An antibody at this site on the co-chaperone DjlA N-terminal domain-containing protein from Flammeovirga faces a mixed chemical problem. The largely helical surface presents leucines and aromatic rings right beside carboxylates and exposed backbone, so covering the greasy parts also takes water from polar groups. All structures and outcomes here are computed predictions, and real binding may differ.

Target sequence: MIQDKRDFLQRMIRNLEKVMLKFTGLDLELHFEEMALTIDKYLVEVLKVNESDSEEEITLKMMDLSSKTDFKELELLTDVLIYKGKFTQDKKYLSAAYKILSEIEQKDLMTFSFVRQQKLTELQSLIQKQ

Starting antibody Fv: VH: QVQLQQSGPRLVRPSQTLSLTCAISGDSVSSDLTAWSWIRQSPSRGLEWLGRTSYFFRQRNEYAVSVKSRITVNPDTSRNQFTLQLNSVTPEDTALYYCARVRFSPNKPNTYYWGQGTLVTVSS VL: QSALTQPASVSGSPGQSITISCTGTSSDVEKSKNVTWYQQHPDKAPKVLLYYTDKRPSGVSSRFSGSKSGNTASLTISGLQAEDQADYHCSSKDEDEGYVFGGGTKLTVL

Structure prediction before any mutation:
Amino acid sequence: MIQDKRDFLQRMIRNLEKVMLKFTGLDLELHFEEMALTIDKYLVEVLKVNESDSEEEITLKMMDLSSKTDFKELELLTDVLIYKGKFTQDKKYLSAAYKILSEIEQKDLMTFSFVRQQKLTELQSLIQKQ
Amino acid sequence: QVQLQQSGPRLVRPSQTLSLTCAISGDSVSSDLTAWSWIRQSPSRGLEWLGRTSYFFRQRNEYAVSVKSRITVNPDTSRNQFTLQLNSVTPEDTALYYCARVRFSPNKPNTYYWGQGTLVTVSS
Amino acid sequence: QSALTQPASVSGSPGQSITISCTGTSSDVEKSKNVTWYQQHPDKAPKVLLYYTDKRPSGVSSRFSGSKSGNTASLTISGLQAEDQADYHCSSKDEDEGYVFGGGTKLTVL
């Protein structure tokens, strides 16, 4: 049912915002497992991304979410990919996040976001590290 | 294979600054989920963690309470190394100094590397 | 004086199992998720044997195992061998105070 799916997505996005704020204050070493499990929960349940997905498949799933979210909500959902890419050292998640954030940057004509620009710069650097 | 090569003076006078360098090969000092530490060892106090610089989601420095007012640990991406500066040293800072690296991973065992050690004497 | 208490020495014969304890002064070991054990041979850097209480880095023998009960962590070495003769250290990580080490334990293999 369409209303139930929107209600679930909106509840998960509100919870994700709280989770991401919590993560910025945690010592990763002491909370690594909790953070990794939490990120995997959102990856599977909200983004519908499987470990076997290619970068292209991940990007398509995020584009499907973009039709159901605003720019701030979509940016928050891309943070799940950024955390997953950092935890696994798998560039496919970072590359997909970069693509989606780049599209938000091009389409968000009303505001400049310094936070989004910092994310894009960091992602580019991480993707190009050998 | 990650390797850590230490350098720096072996004798430092009291009240001066102790500066040590740990050069990294086989990895980047800015690698994600990686922490770079300074640890020292003396007969009287055993092993003592001094501080670390790490990159988990942002670059962070952490310092032991006992030296927090005197210590700086800096990454240097251009030279691929990290440094220890310990100000206002006393003979109690005489120790064998190690740099060390850990990489955290949820899917794989953590990996650990240590430098060879540098014995630093603080004496007039 | 270290914040974590270890016995000064332990000994065992080849083939035996021995256990080295690491006890905090409050609930610091109990609350720490990252208790780490180190082996140190003379004139060498420490080597990590266990982290997060019971996990082994690659290349560490399964003869080394760890556990935690209350505010005491334990390192168990089974099938004791001559090369196990070394100093053994423990540490815990606190979110506010960083790493705290034990005083070390000298293991003698008889």

Numbering runs sequentially along each chain, with no antibody scheme. Binder residues are marked heavy or light, and unmarked residues are the target's.

At the start, heavy L33, F56, F57, F104 and P106 cover the hydrophobic patch around target L28, F32 and F87. Heavy R52 and light K93 form salt bridges to the acidic side of the site, at D27 and E29, while heavy R58 and heavy R60 hydrogen-bond to the backbone of T24 and L26, respectively.

## Design 1: heavy D32W + light E95Y

This pair is expected to give a much weaker binder than the start. The CDR-H1 tryptophan keeps contact with K86 and reaches L94 and L126. In CDR-L3, however, the tyrosine retains only L30, giving up the glutamate's hydrogen bonds to H31 and the D27 backbone. Heavy R58 also releases T24. The added hydrophobic contact apparently cannot repay these polar losses.

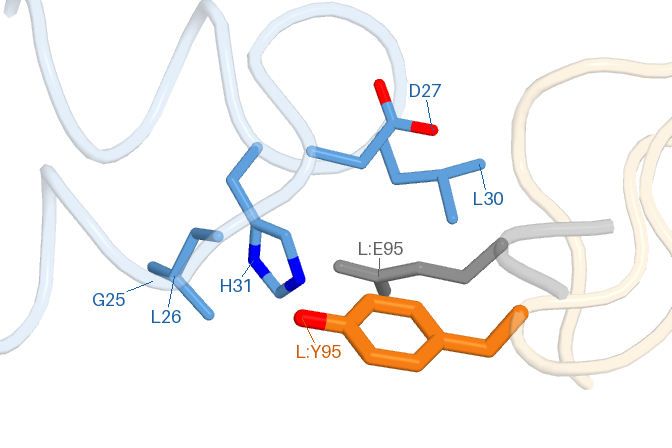
Light E95Y near target D27, L30 and H31, with the old side chain gray, the new one orange and target residues blue. Here and below, any dashes link polar atoms that lie close in one sampled model; only those that persist from model to model count as bonds in the text.

## Design 2: light N34H + light K93F

With these mutations the modelled interface deteriorates sharply. Light N34 had hydrogen-bonded to E29, and light K93 had paired with D27. The variant cannot be placed reliably, so its contacts are unknown, but phenylalanine offers a carboxylate neither a positive charge nor a hydrogen-bond donor.

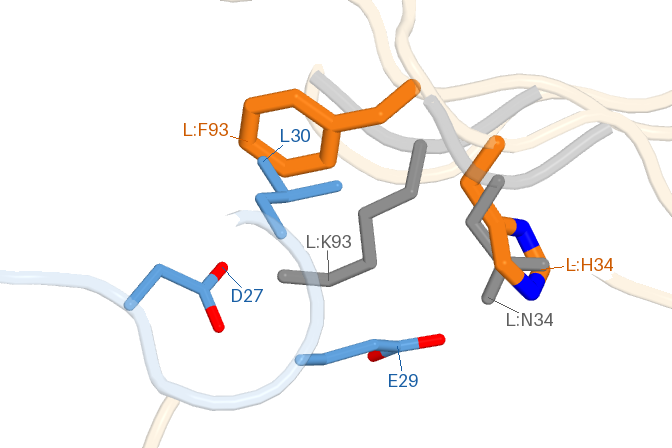
Light N34H + light K93F laid onto the earlier design's pose, beside target D27, E29 and L30.

## Design 3: heavy P106T + light K93Y

This combination is predicted to be helpful and replaces the start as the current lead. In CDR-H3, threonine keeps the proline's contact with F32, gives up A36 and hydrogen-bonds to the F87 backbone, including through its own main chain. Light Y93 trades the D27 salt bridge for a hydrogen bond while lying against D27, E29 and L30.

Elsewhere, heavy R103 finds the K86 backbone, heavy D27 pairs with K129, and heavy F57 shifts from L28 and K86 toward F23. Both new side chains combine packing with hydrogen bonding, and this design alone cannot divide the credit.

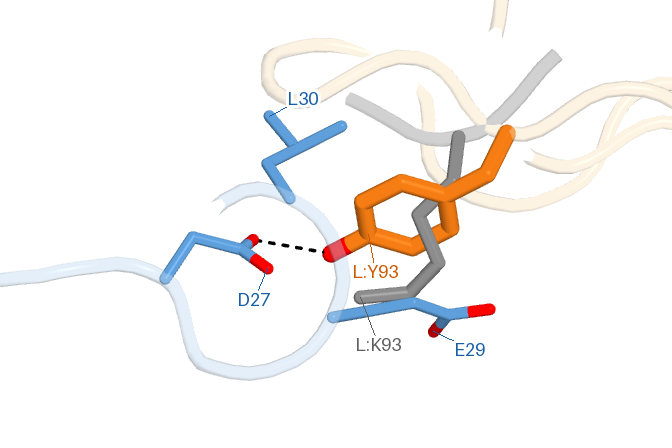
Light K93Y with target D27, E29 and L30.

## Design 4: heavy R60H + heavy K108Y

This design is expected to be a weaker binder than the current lead. Heavy R60, in CDR-H2, now spans the backbones of T24 and L26, whereas the shorter histidine holds only T24. The CDR-H3 tyrosine settles against Q89, which the lysine merely grazed, but the K129 salt bridge disappears. Lost reach to L26 is a plausible cause.

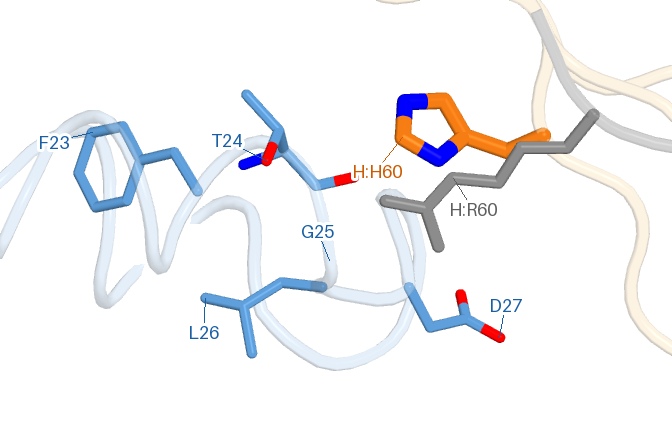
Heavy R60H beside the target stretch from F23 to D27.

## Design 5: heavy L33R

Heavy L33R alone is predicted to be very harmful. This CDR-H1 leucine nestles among L28, F32, K86 and F87. No dependable arrangement emerges for the arginine variant, probably because it would push a positive charge into a greasy pocket beside a lysine.

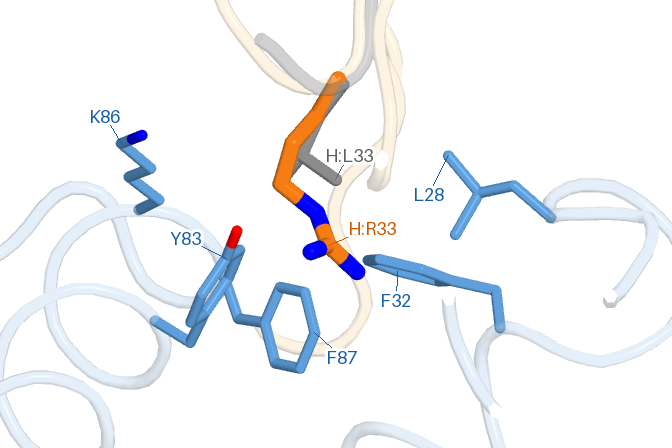
Heavy L33R superimposed on the earlier design's pose, among target L28, F32, K86 and F87.

## Design 6: light Y52K + light E95L

The modelled interface deteriorates badly with this pair. Light Y52, in CDR-L2, had hydrogen-bonded to the E29 backbone, and light E95 had touched L30 near the like-charged D27. Adding a positive charge and removing a negative one looks reasonable against acids, yet the complex becomes too uncertain to read. Losing the tyrosine's bond may contribute.

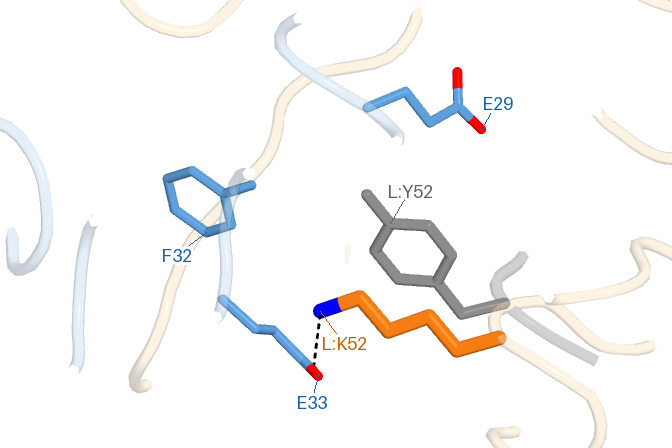
Light Y52K with target E29, F32 and E33.

## Design 7: heavy D27P + heavy L33Y

These CDR-H1 mutations are expected to make a far weaker binder. They remove the partner of K129 and the leucine facing F32 and F87, and the antibody no longer docks convincingly. Tyrosine may be too bulky for the pocket, or proline may distort the loop.

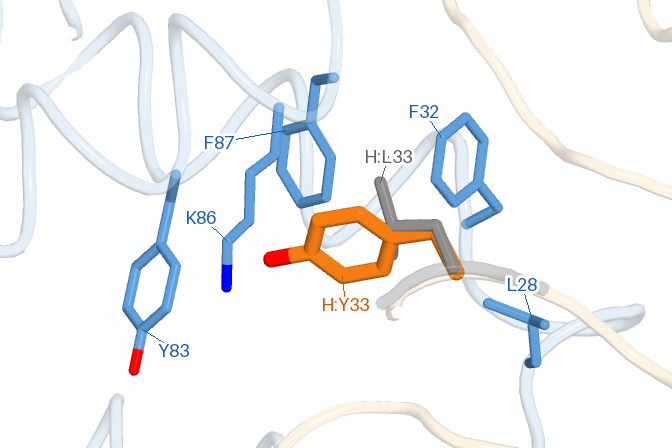
Heavy L33Y among target L28, F32, Y83, K86 and F87.

## Design 8: heavy R60S + heavy N107S

Together, the serines are predicted to be strongly harmful. Heavy S107 stays against T88 and adds a bond to its backbone, but heavy S60 makes no lasting contact where arginine held T24 and L26. Contacts with F23, Q89 and K129 also drop away elsewhere. As with histidine, shortening heavy R60 seems the likelier cost.

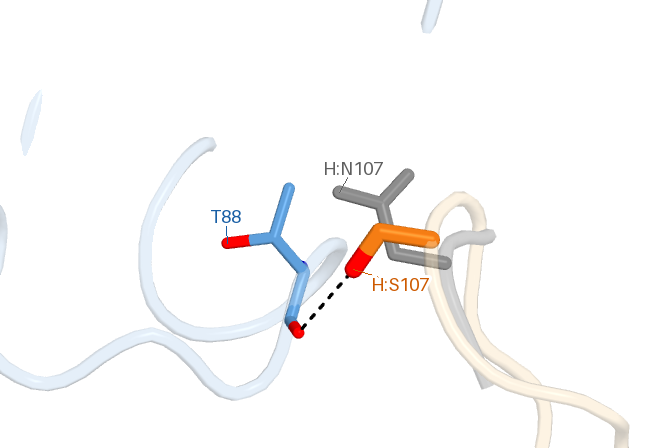
Heavy N107S next to target T88.

## Design 9: heavy L33Y + heavy R52L

Here the modelled interface deteriorates severely, leaving no trustworthy placement. Tyrosine again replaces the pocket leucine, while CDR-H2 loses the arginine that paired with E29. Crowding the pocket or leaving the acid without its countercharge could each be responsible.

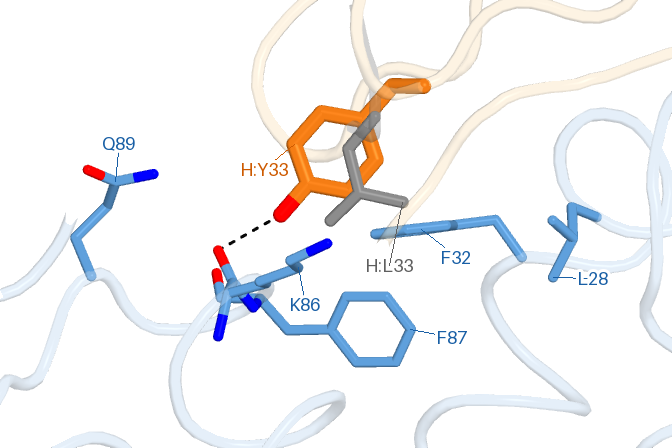
Heavy L33Y with target L28, F32, K86, F87 and Q89.

## Design 10: heavy A35I + heavy F57I

The double isoleucine design is expected to be a stronger binder and becomes the current lead. In CDR-H1, heavy I35 reaches L28, where alanine had no consistent contact. In CDR-H2, heavy I57 keeps F23 and Y83 and exchanges M35 and F87 for T24. Heavy F56 also gains F23, and light Y52 gains E33. Adding bulk at one spot and trimming it at another may fit the hydrophobic patch better, though neither mutation is tested alone.

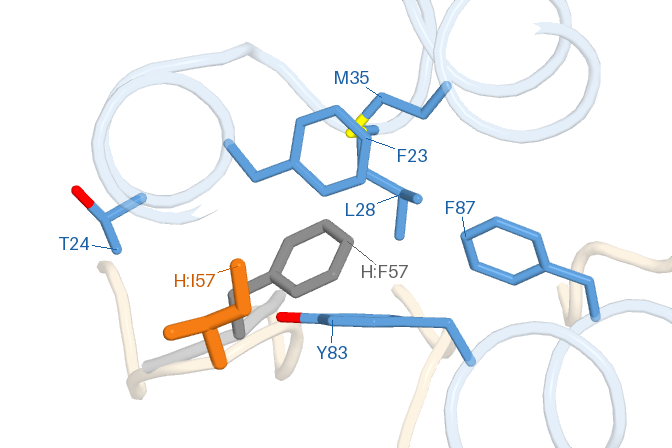
Heavy F57I among target F23, T24, M35, Y83 and F87.

## Design 11: heavy R60M

This single mutation is predicted to be very harmful. Methionine only brushes L26, whose backbone the arginine had hydrogen-bonded. Heavy S105 also loses its bond to Q89, and light Y52 leaves E33. Methionine is long but has no side-chain donor, so the three replacements together suggest that this position needs both reach and hydrogen bonding.

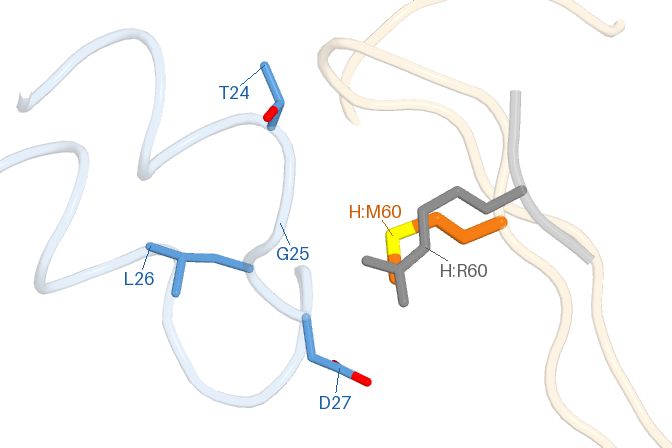
Heavy R60M beside target T24, G25, L26 and D27.

## Design 12: heavy S54Y

With heavy S54Y the modelled interface improves, making this the current lead. The CDR-H2 serine had no stable contact, whereas tyrosine rests against L28 and hydrogen-bonds to its backbone. A ring tipped with a hydroxyl can serve both the greasy side chain and the polar main chain, which seems to outweigh heavy F56 losing touch with F87.

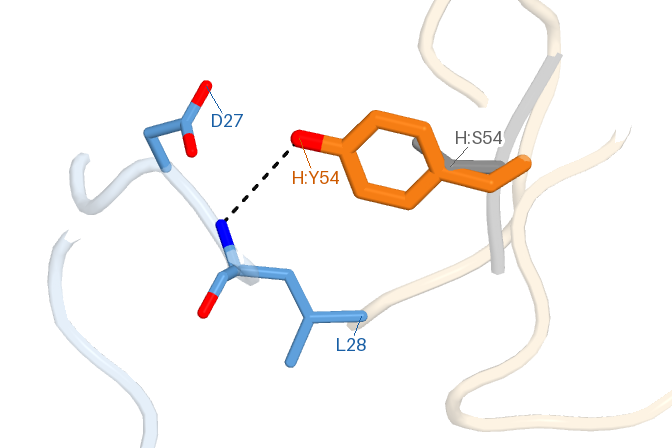
Heavy S54Y with target D27 and L28.

## Design 13: heavy N107K + light N34H

This pair is predicted to be harmless but no real gain, so it is not carried forward. The lysine keeps T88 and forms a salt bridge with E51, although it also approaches the positive K84. In CDR-L1, histidine loses the asparagine's bond to E29, and heavy R103 separately releases the K86 backbone. Gains and losses may cancel. Light N34H is tolerated here, hinting that it was not the sole problem in design 2.

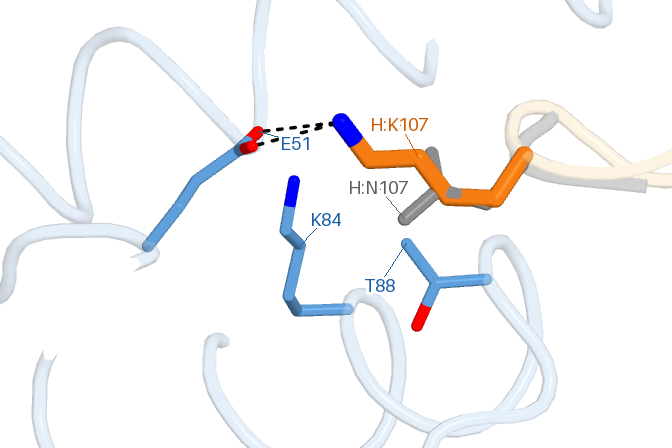
Heavy N107K with target E51, K84 and T88.

## Design 14: heavy F104V

Heavy F104V is expected to give a much weaker binder. The CDR-H3 phenylalanine covers L28, E29 and F32, and valine no longer reaches E29. Heavy L33 also loses F32, and light Y93 its packing against D27, suggesting that the large ring supports its neighbours too.

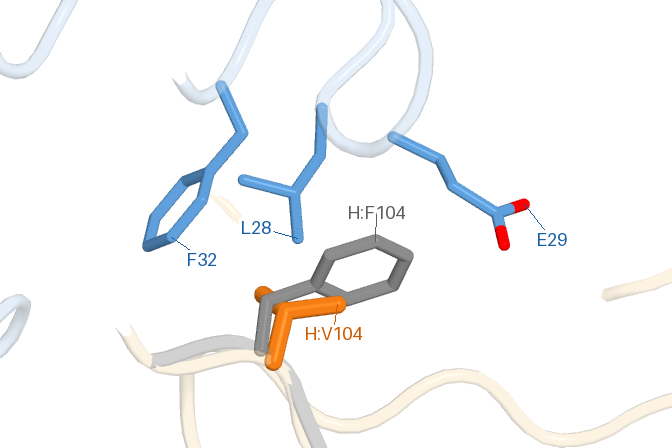
Heavy F104V against target L28, E29 and F32.

## Design 15: heavy T106P

Restoring the original proline is predicted to be highly harmful. It touches F32 and F87 but, having neither an amide hydrogen nor a hydroxyl, loses the bonds to the F87 backbone. Heavy Y54 and heavy R103 lose their bonds to target backbone as well. This isolates one mutation from design 3: in the current lead, threonine matters in its own right, probably by anchoring CDR-H3.

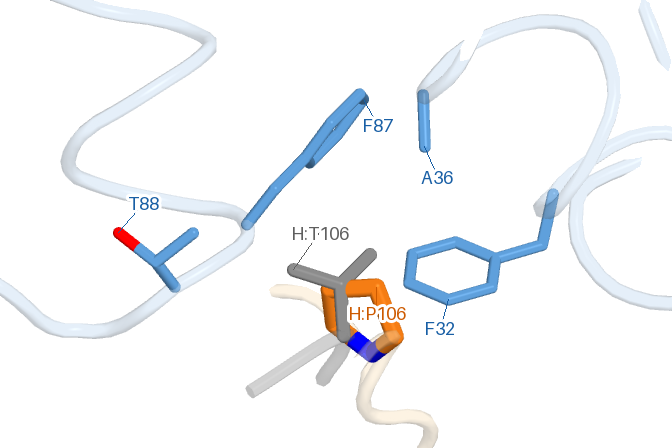
Heavy T106P near target F32, A36, F87 and T88.

## The resulting antibody

The best overall is design 12, which carries heavy A35I + S54Y + F57I + P106T and light K93Y. It has a confidently modelled interface and is expected to be a much stronger binder than the start.

Final sequence: VH: QVQLQQSGPRLVRPSQTLSLTCAISGDSVSSDLTIWSWIRQSPSRGLEWLGRTYYFIRQRNEYAVSVKSRITVNPDTSRNQFTLQLNSVTPEDTALYYCARVRFSTNKPNTYYWGQGTLVTVSS VL: QSALTQPASVSGSPGQSITISCTGTSSDVEKSKNVTWYQQHPDKAPKVLLYYTDKRPSGVSSRFSGSKSGNTASLTISGLQAEDQADYHCSSYDEDEGYVFGGGTKLTVL

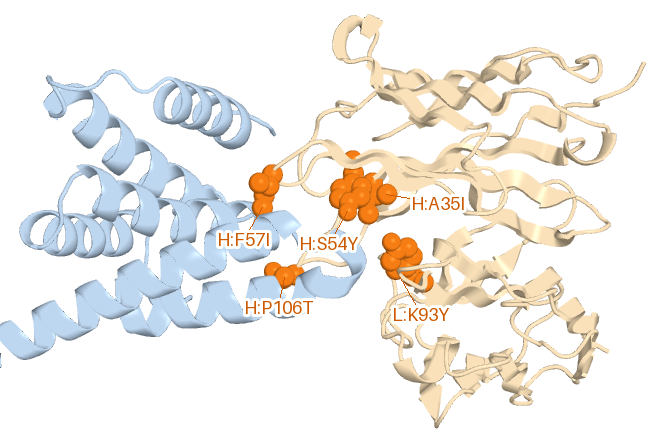
The final complex, with the target pale blue, the binder pale orange and side chains that differ from the start as orange spheres.

## What this target wants

The predictions favor closely fitted hydrophobic cover over L28, F32 and F87, with leucine at heavy 33 and a large ring at heavy 104. Isoleucines at heavy 35 and heavy 57 are favored as a pair.

Around that core, they favor hydrogen bonds to the target's backbone: heavy T106 to F87, heavy Y54 to L28, and the long donor heavy R60 to T24 and L26. The acids D27 and E29 have polar partners in the best model, namely heavy R52 and light Y52, Y93 and Y99, though none is tested alone.

The changes to avoid are charge, and probably extra bulk, at heavy 33, a short or non-donating side chain at heavy 60, a small one at heavy 104, and proline at heavy 106. New contacts at the rim bring no predicted net gain in these designs when existing hydrogen bonds are given up alongside them.